The binder covered a mixed surface on a GNAT family N-acetyltransferase from Actinomycetes. Strands supplied aromatic and small polar side chains, the neighboring helices and a glycine-rich loop offered charged groups and exposed backbone, and an acidic loop lay along one edge.

Target sequence: MDAPAGPSHLRAEPIDAERLRLEPLRVSHADELVTVLDDTTLHTYIGGRPATLEELRGRFDIKAGGCSADGVQTWLNWVIRVDGCAAGYVQATITPWPEGPRAELAWVVGVAHQRRGLAVESAAAVAQWLAARQVHHLVAHVHPDNTPSRVVAERVGMHPTDVIVDGETQWVRLPRHHKVRSNGPPAGP

Starting binder, a 66-residue minibinder: MREALFEFFSFWNESEESREFLRDLFREAKRTGDFSEFRRQIRRYAKYNNLSHISVEDVLEELRKQ

Co-folded model of the target and the binder:
Amino acid sequence: MDAPAGPSHLRAEPIDAERLRLEPLRVSHADELVTVLDDTTLHTYIGGRPATLEELRGRFDIKAGGCSADGVQTWLNWVIRVDGCAAGYVQATITPWPEGPRAELAWVVGVAHQRRGLAVESAAAVAQWLAARQVHHLVAHVHPDNTPSRVVAERVGMHPTDVIVDGETQWVRLPRHHKVRSNGPPAGP
Amino acid sequence: MREALFEFFSFWNESEESREFLRDLFREAKRTGDFSEFRRQIRRYAKYNNLSHISVEDVLEELRKQ
Repeated sequence: MDAPAGPSHLRAEPIDAERLRLEPLRVSHADELVTVLDDTTLHTYIGGRPATLEELRGRFDIKAGGCSADGVQTWLNWVIRVDGCAAGYVQATITPWPEGPRAELAWVVGVAHQRRGLAVESAAAVAQWLAARQVHHLVAHVHPDNTPSRVVAERVGMHPTDVIVDGETQWVRLPRHHKVRSNGPPAGP
Repeated sequence: MREALFEFFSFWNESEESREFLRDLFREAKRTGDFSEFRRQIRRYAKYNNLSHISVEDVLEELRKQ
């Protein structure tokens, strides 16, 4: 089930940003990222344990398929390239939603590359790329204590909600013209 | 939902080391009666592999069958 159908047919394409390039994820990126992701502290946040190269190749092969097995979700994954180095990855998972597709964003930057604003720049570039393709509804899930990721969500234009999923706050960005207001009288315009 | 579980286990079953990690995580949760670390690890793992729609409860139910 690789063929896209309808508005959920997007495929990751290269994205150029100011300091970095987002490369569509390929199996061969595992060779570069296996050491970048080889950190038990990092895996406290992303789950599992540091993968072997063979394991990472297998995961990337599945991700590179670009959609879930049932074809309902579109999977977009990019490797963050900066100064010739693979520094991490950024992903969008697009699901059908009542008023238009919803993209869930997630980002991982290797410890050696952190504190340089790469996650912000990457997530913002993905958000802009999605908006150009009419995907304006964004979500992310961020632990309240994860200040760097809260900054990323804020910089992408998301706002926290009262929805909590497994201890993480759901952050959202809705299309401006499609926001649902309270049932009270409008304040304006 | 069965397709999403198949995908989840495809990510976790690509090697004996990955299978043993999942088994150890589940055995420890059963031994202690405390599933909080298991749930957190499964949820985060699903999130970073495009599987945020999968429920931890469905993973638990499937593992109990094994």

All structures and mutation effects described here came from computational prediction, and none was measured. Each mutant was built from, and compared with, the best design up to that point, called the reference. Mutations always refer to the binder.

## Mutant 1

Lys47→Arg, in the binder's third helix, was predicted to be harmful. Lysine had formed a salt bridge with target Glu168 and a hydrogen bond to the backbone of target His141. Arginine kept the bridge and added one to target Glu104, but only packed against His141. The extra charge pairing may not have made up for the lost hydrogen bond, and the starting design remained the reference.

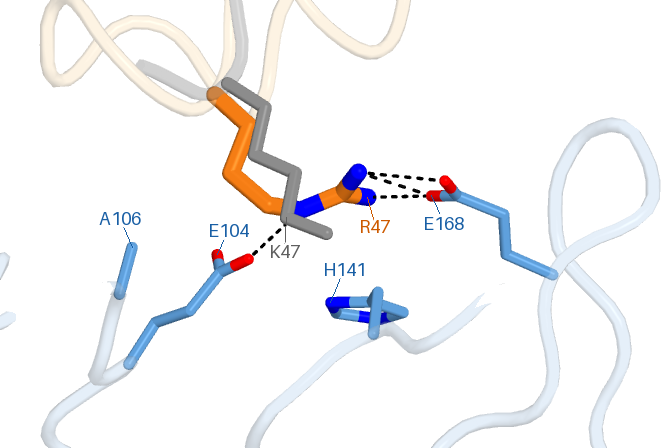
Lys47→Arg beside target Glu104, His141 and Glu168, with the old side chain in gray, the new one in orange and target residues in blue. Throughout, dashed lines are the polar contacts of just the one model drawn; a bond that most other predictions lack is treated as absent in the text.

## Mutant 2

Glu7→Lys/Phe11→Thr/Glu17→Gln/Tyr45→Gly scored far below the reference and was dropped. Binder Glu7 had rested against target Ser68, Ala69 and Trp75, while Glu17 lay near the like-charged target Glu55. The binder's Phe11 and Tyr45 had both packed against target Arg59. Removing these rings plausibly cost much of that packing, but the mutant could not be placed reliably on the target, and no single mutation can be blamed.

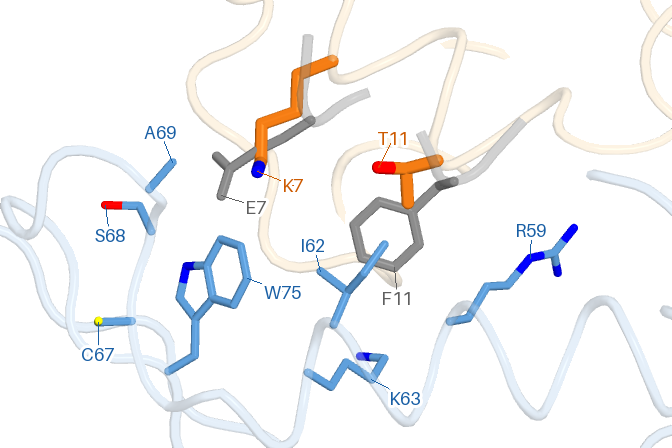
Phe11→Thr and Glu7→Lys, with target Arg59, Ile62, Ser68, Ala69 and Trp75.

## Mutant 3

Ser18→Gly/Gln41→Asn/Lys47→Arg/His53→Glu outperformed the starting design in silico and became the reference. In the binder's second helix, Gly18 gave up serine's hydrogen bonds to target Arg49 and Glu55. In the third, Asn41 kept the hydrogen bond to the backbone of target Gly48 and added packing on target Gly47. Binder Arg47 paired with target Glu104 and Glu168, and the loop residue Glu53 packed on target Gln73 without histidine's hydrogen bond.

Since Arg47 alone had scored lower, the gain presumably came from the other mutations or from the combination.

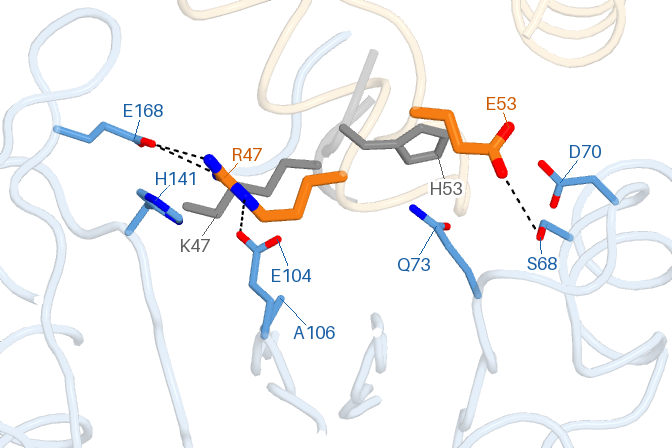
Lys47→Arg and His53→Glu, with target Asp70, Gln73, Glu104, His141 and Glu168.

## Mutant 4

Tyr45→Thr was predicted to be harmless, but brought no gain and was not kept. This third-helix ring had lain against target Gly47, Gly48 and Arg59. Threonine instead hydrogen-bonded to the backbone of Gly48, and binder Glu14 picked up a salt bridge with target Arg59. These polar contacts may have offset the lost packing.

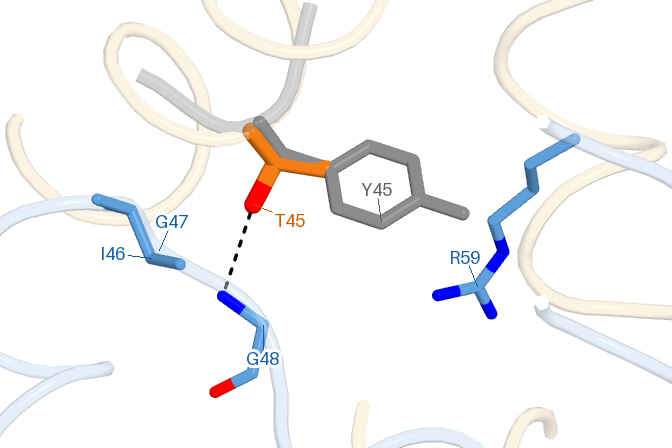
Tyr45→Thr beside target Ile46, Gly47, Gly48 and Arg59.

## Mutant 5

With Arg43→Ser, also in the third helix, the design scored about level with the reference, which stayed in place. Arginine had packed on target Val165 and formed a salt bridge with target Asp166. Serine still hydrogen-bonded to Asp166, suggesting that a small neutral donor could serve this part of the acidic loop.

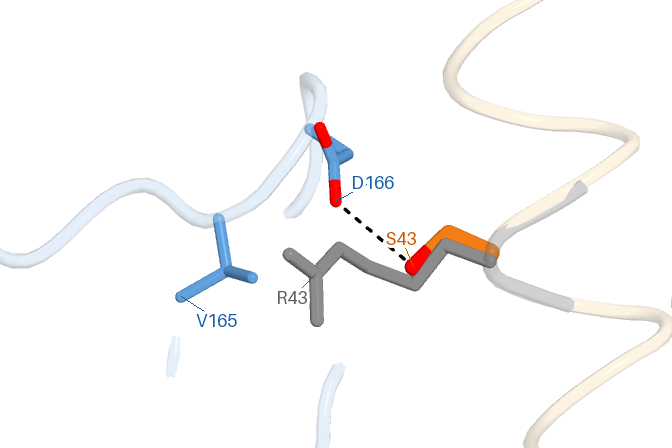
Arg43→Ser beside target Val165 and Asp166.

## Mutant 6

Glu17→Asp was expected neither to help nor to hurt, and Glu17 stayed. Both acids only grazed target Arg49 from the binder's second helix, so shortening the side chain had little to disturb.

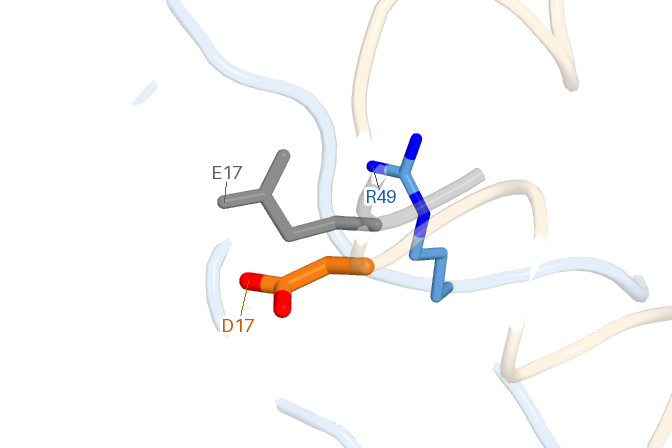
Glu17→Asp near target Arg49.

## Mutant 7

Asn50→Thr underperformed badly in silico and was discarded. From the loop after the binder's third helix, asparagine had hydrogen-bonded to target Lys63, Asn77 and Thr93 while packing on target Trp75. The mutant had no dependable binding pose. An amide can donate and accept hydrogen bonds through separate atoms, and threonine's shorter, branched side chain probably could not reach the same partners.

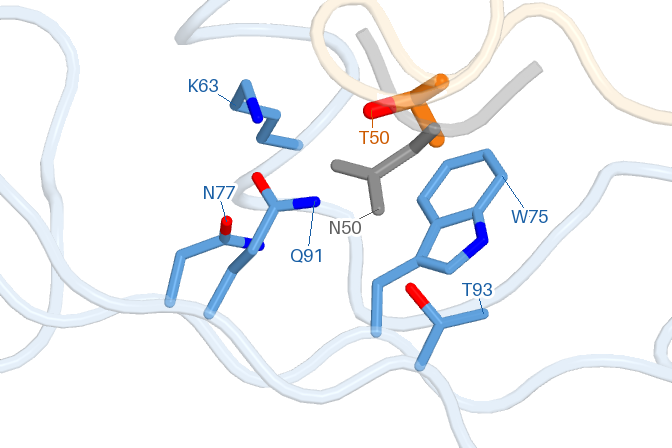
Asn50→Thr among target Lys63, Trp75, Asn77, Gln91 and Thr93.

## Mutant 8

Asn41→Gln, a return to the starting residue, was predicted to hurt, so Asn41 was retained. Glutamine still hydrogen-bonded to the backbone of target Gly48 but no longer packed on target Gly47, and binder Tyr45 lost its packing on both glycines. The shorter amide apparently let the helix sit more snugly against this loop. That made Asn41 a likely contributor to the gain in mutant 3.

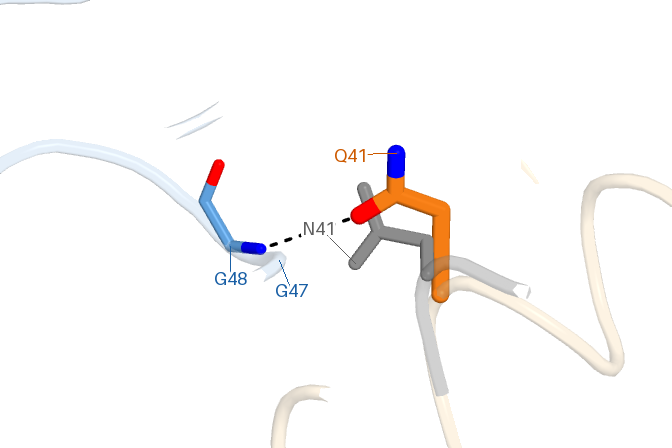
Asn41→Gln beside target Gly47 and Gly48.

## Mutant 9

Glu14→Asn, in the loop after the binder's first helix, left the prediction essentially unchanged and was not adopted. Glutamate had sat close to the like-charged target Glu55, whereas neutral asparagine packed against it. Any repulsion relieved there seemed too small to matter.

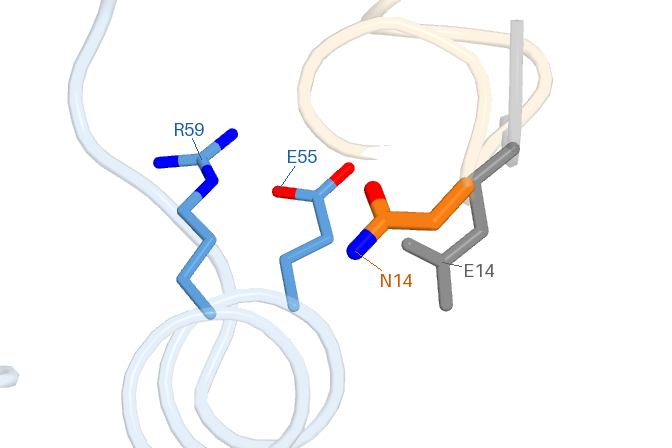
Glu14→Asn near target Glu55 and Arg59.

## Mutant 10

Ser52→Val was predicted to be helpful and was carried forward. In the loop after the third helix, serine had hydrogen-bonded to target Gln73. Valine packed instead against Thr93 and Glu104 on the target's strands. Polar side chains also have nonpolar carbons, and covering these with a compact hydrophobic group was probably worth more than the serine's hydrogen bond.

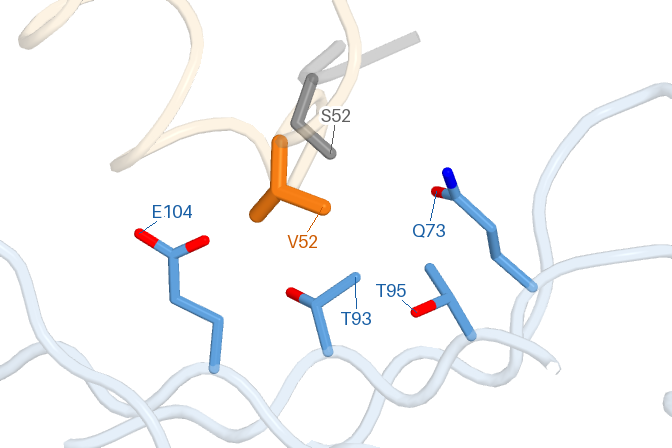
Ser52→Val among target Gln73, Thr93, Thr95 and Glu104.

## Mutant 11

Glu3→Leu/Arg47→Lys/Asn49→Tyr/Asn50→Ser scored far below the new reference and was set aside. Binder Glu3 and Asn49 had made only glancing contact with the target, whereas Arg47 had paired with target Glu104 and Glu168, and Asn50 had hydrogen-bonded to target Lys63, Asn77 and Thr93. No trustworthy complex emerged. Given mutant 7, losing Asn50 was the leading suspect, though the other mutations could have contributed.

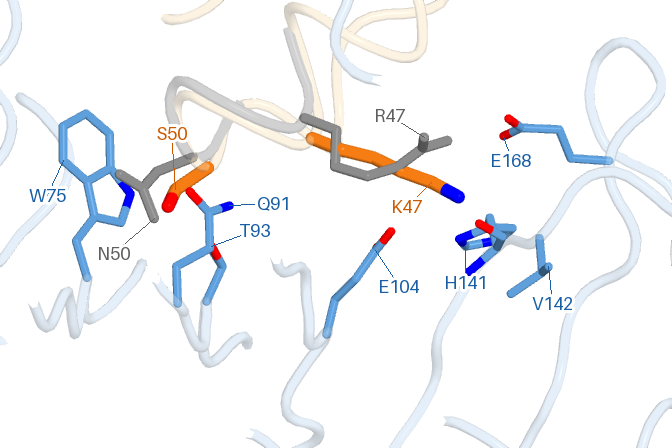
Asn50→Ser and Arg47→Lys laid onto the reference's pose, with target Trp75, Gln91, Thr93, Glu104 and Glu168.

## Mutant 12

Glu53→Asp made no appreciable difference in silico, and Glu53 was kept. In this reference the loop glutamate hydrogen-bonded to target Gln73, and aspartate did the same. The contact appeared to tolerate either length of acid.

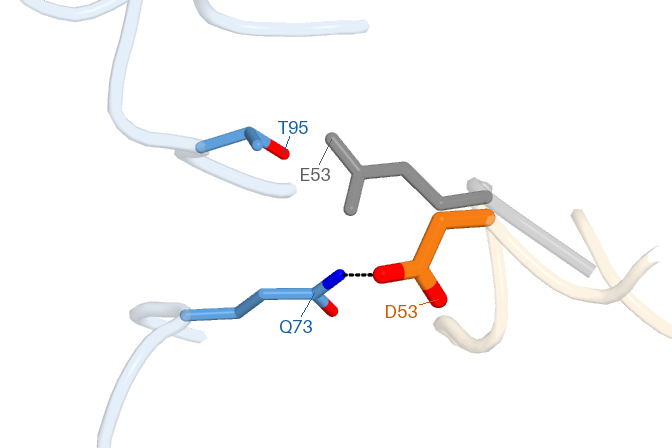
Glu53→Asp beside target Gln73 and Thr95.

## Mutant 13

Glu14→Ala/Arg44→Leu/Tyr48→His/Asn49→Gln was predicted to be very harmful, and the reference stood. Binder Glu14 had formed a salt bridge with target Arg59, and Asn49 had scarcely engaged the target. Binder Arg44 had hydrogen-bonded to the backbone of target Thr44, packed on target Tyr45 and Ile46, and paired with target Glu168. Binder Tyr48 had reached target Ile46, Tyr89 and the strand from Ala106 to Val108.

Leucine could not supply arginine's polar contacts, but with simultaneous mutations and no reliable pose, the cause remained open.

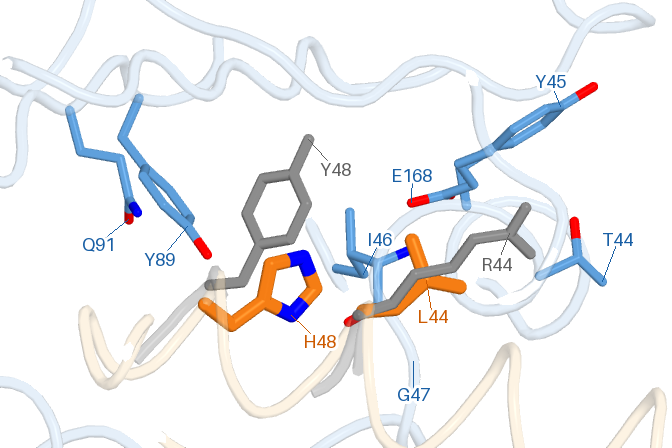
Tyr48→His and Arg44→Leu laid onto the reference's pose, with target Thr44, Tyr45, Ile46, Tyr89 and Glu168.

## Mutant 14

Glu14→Asn, now in the Val52 background, again scored alongside the reference and was not kept. This time it removed a salt bridge with target Arg59 as well as the like-charge approach to target Glu55, which asparagine merely brushed. The attraction and repulsion may have roughly cancelled, or both may have been weak.

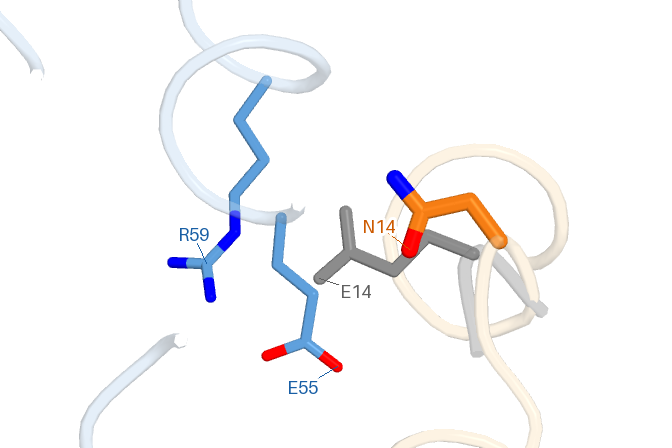
Glu14→Asn with target Glu55 and Arg59.

## Mutant 15

Val56→Tyr, in the binder's fourth helix, was expected to hurt and was rejected. Valine had been at the fringe of the interface near target Asp166, and tyrosine found no lasting partner. Elsewhere, binder Tyr48 lost its packing on target Trp107, and binder Glu53 its hydrogen bond to target Gln73. The larger ring may have shifted the binder, although its own contacts did not explain the drop.

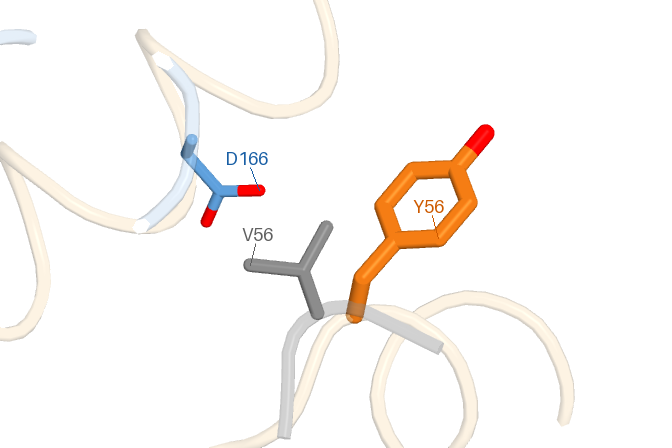
Val56→Tyr near target Asp166.

## Mutant 16

Tyr48→His on its own scored above the reference and replaced it. Tyrosine had extended from the third helix to target Ala106, Trp107 and Val108, hydrogen-bonding to the Trp107 backbone. Histidine gave up that reach, kept the packing on target Ile46 and Tyr89, and gained a hydrogen bond to Tyr89. The smaller polar ring may have fitted the pocket more comfortably despite touching less of it.

This also showed that His48 alone could not account for the drop in mutant 13.

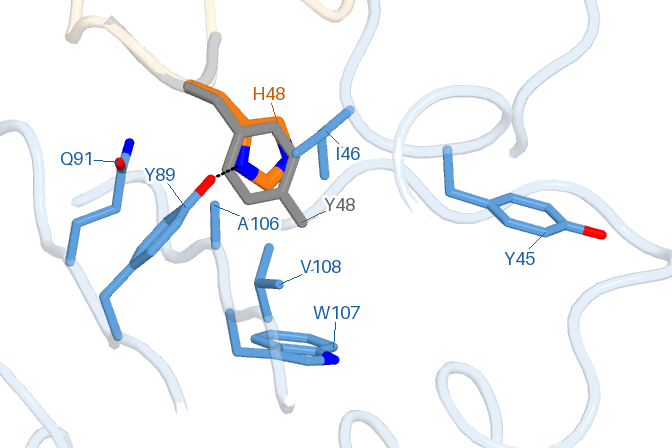
Tyr48→His among target Ile46, Tyr89, Ala106, Trp107 and Val108.

## Mutant 17

Glu3→Asp/Glu17→Thr/Asn50→Asp/Val56→Glu underperformed by a wide margin in silico and went no further. Binder Glu3, Glu17 and Val56 had been peripheral, while Asn50 had packed on target Trp75 and hydrogen-bonded to target Asn77 and Thr93. The mutant's position on the target was uncertain. Aspartate matches asparagine in shape but lacks its donor group and would bring a charge into this site. That was a plausible cause, though it was not tested alone.

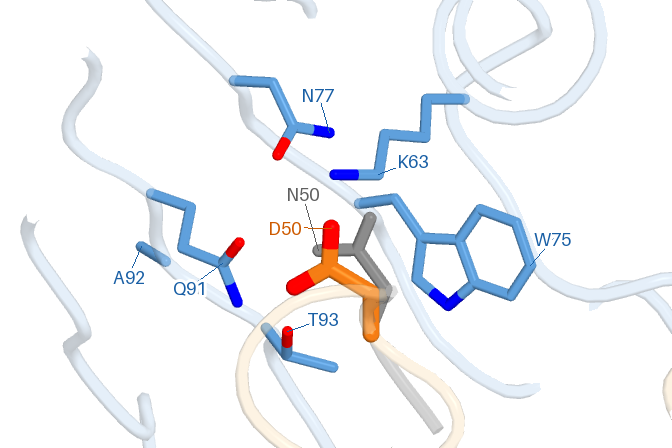
Asn50→Asp laid onto the reference's pose, with target Lys63, Trp75, Asn77, Gln91 and Thr93.

## Mutant 18

Asn49→Gln, at the end of the third helix, was predicted to be neutral and was not adopted. Asparagine had packed on target Lys63. Glutamine touched it only lightly, but binder Asn50 regained a hydrogen bond to that lysine, perhaps evening the balance. By elimination, this pointed toward Arg44→Leu in mutant 13, without excluding Glu14→Ala or a combined effect.

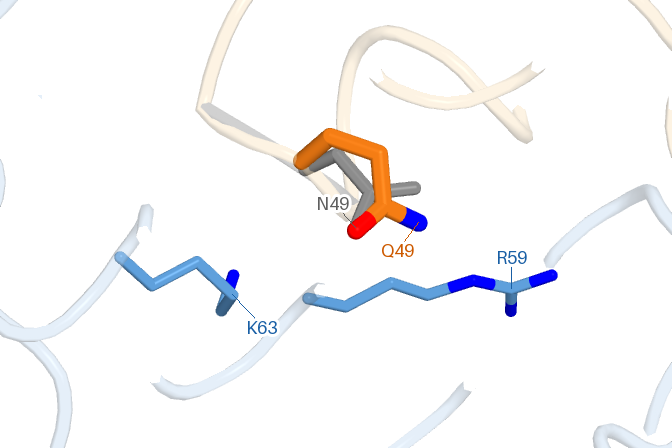
Asn49→Gln near target Arg59 and Lys63.

## The resulting design

Mutant 16 was the best overall. It carried Ser18→Gly/Gln41→Asn/Lys47→Arg/Tyr48→His/Ser52→Val/His53→Glu and scored far above the starting design, with a confidently modelled interface.

Final sequence: MREALFEFFSFWNESEEGREFLRDLFREAKRTGDFSEFRRNIRRYARHNNLVEISVEDVLEELRKQ

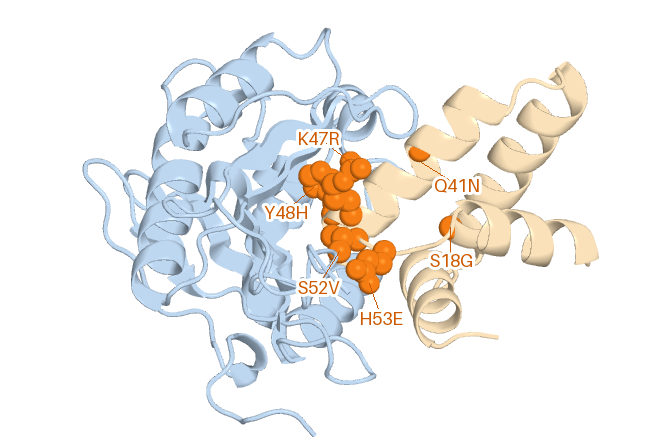
The final complex, with the target in pale blue, the binder in pale orange and the side chains that differ from the start as orange spheres.

## What the target wants

The predictions favored an interface carried by the binder's third helix and the loop after it. The clearest requirement was asparagine at binder position 50, against target Trp75, Asn77 and Thr93. Also favored were the short amide of Asn41 against the target's glycine loop, the polar ring of His48 by target Ile46 and Tyr89, and the small hydrophobic Val52 over target Thr93 and Glu104.

Binder Arg44 and Arg47 faced the target's acidic Glu168, with Arg47 also reaching Glu104. The evidence for both was weaker, since Arg44 was never changed alone and arginine at 47 scored below lysine in the starting design. Binder Phe11 packed on target Arg59, Ile62 and Trp75, but was also never tested singly. Binder positions 14, 17, 43, 45, 49 and 53 each accepted the polar replacement tried alone.

Above all, the predictions argued against replacing binder Asn50, since every mutant lacking it scored far lower. They also disfavored a longer amide at binder position 41 and a bulky ring at 56.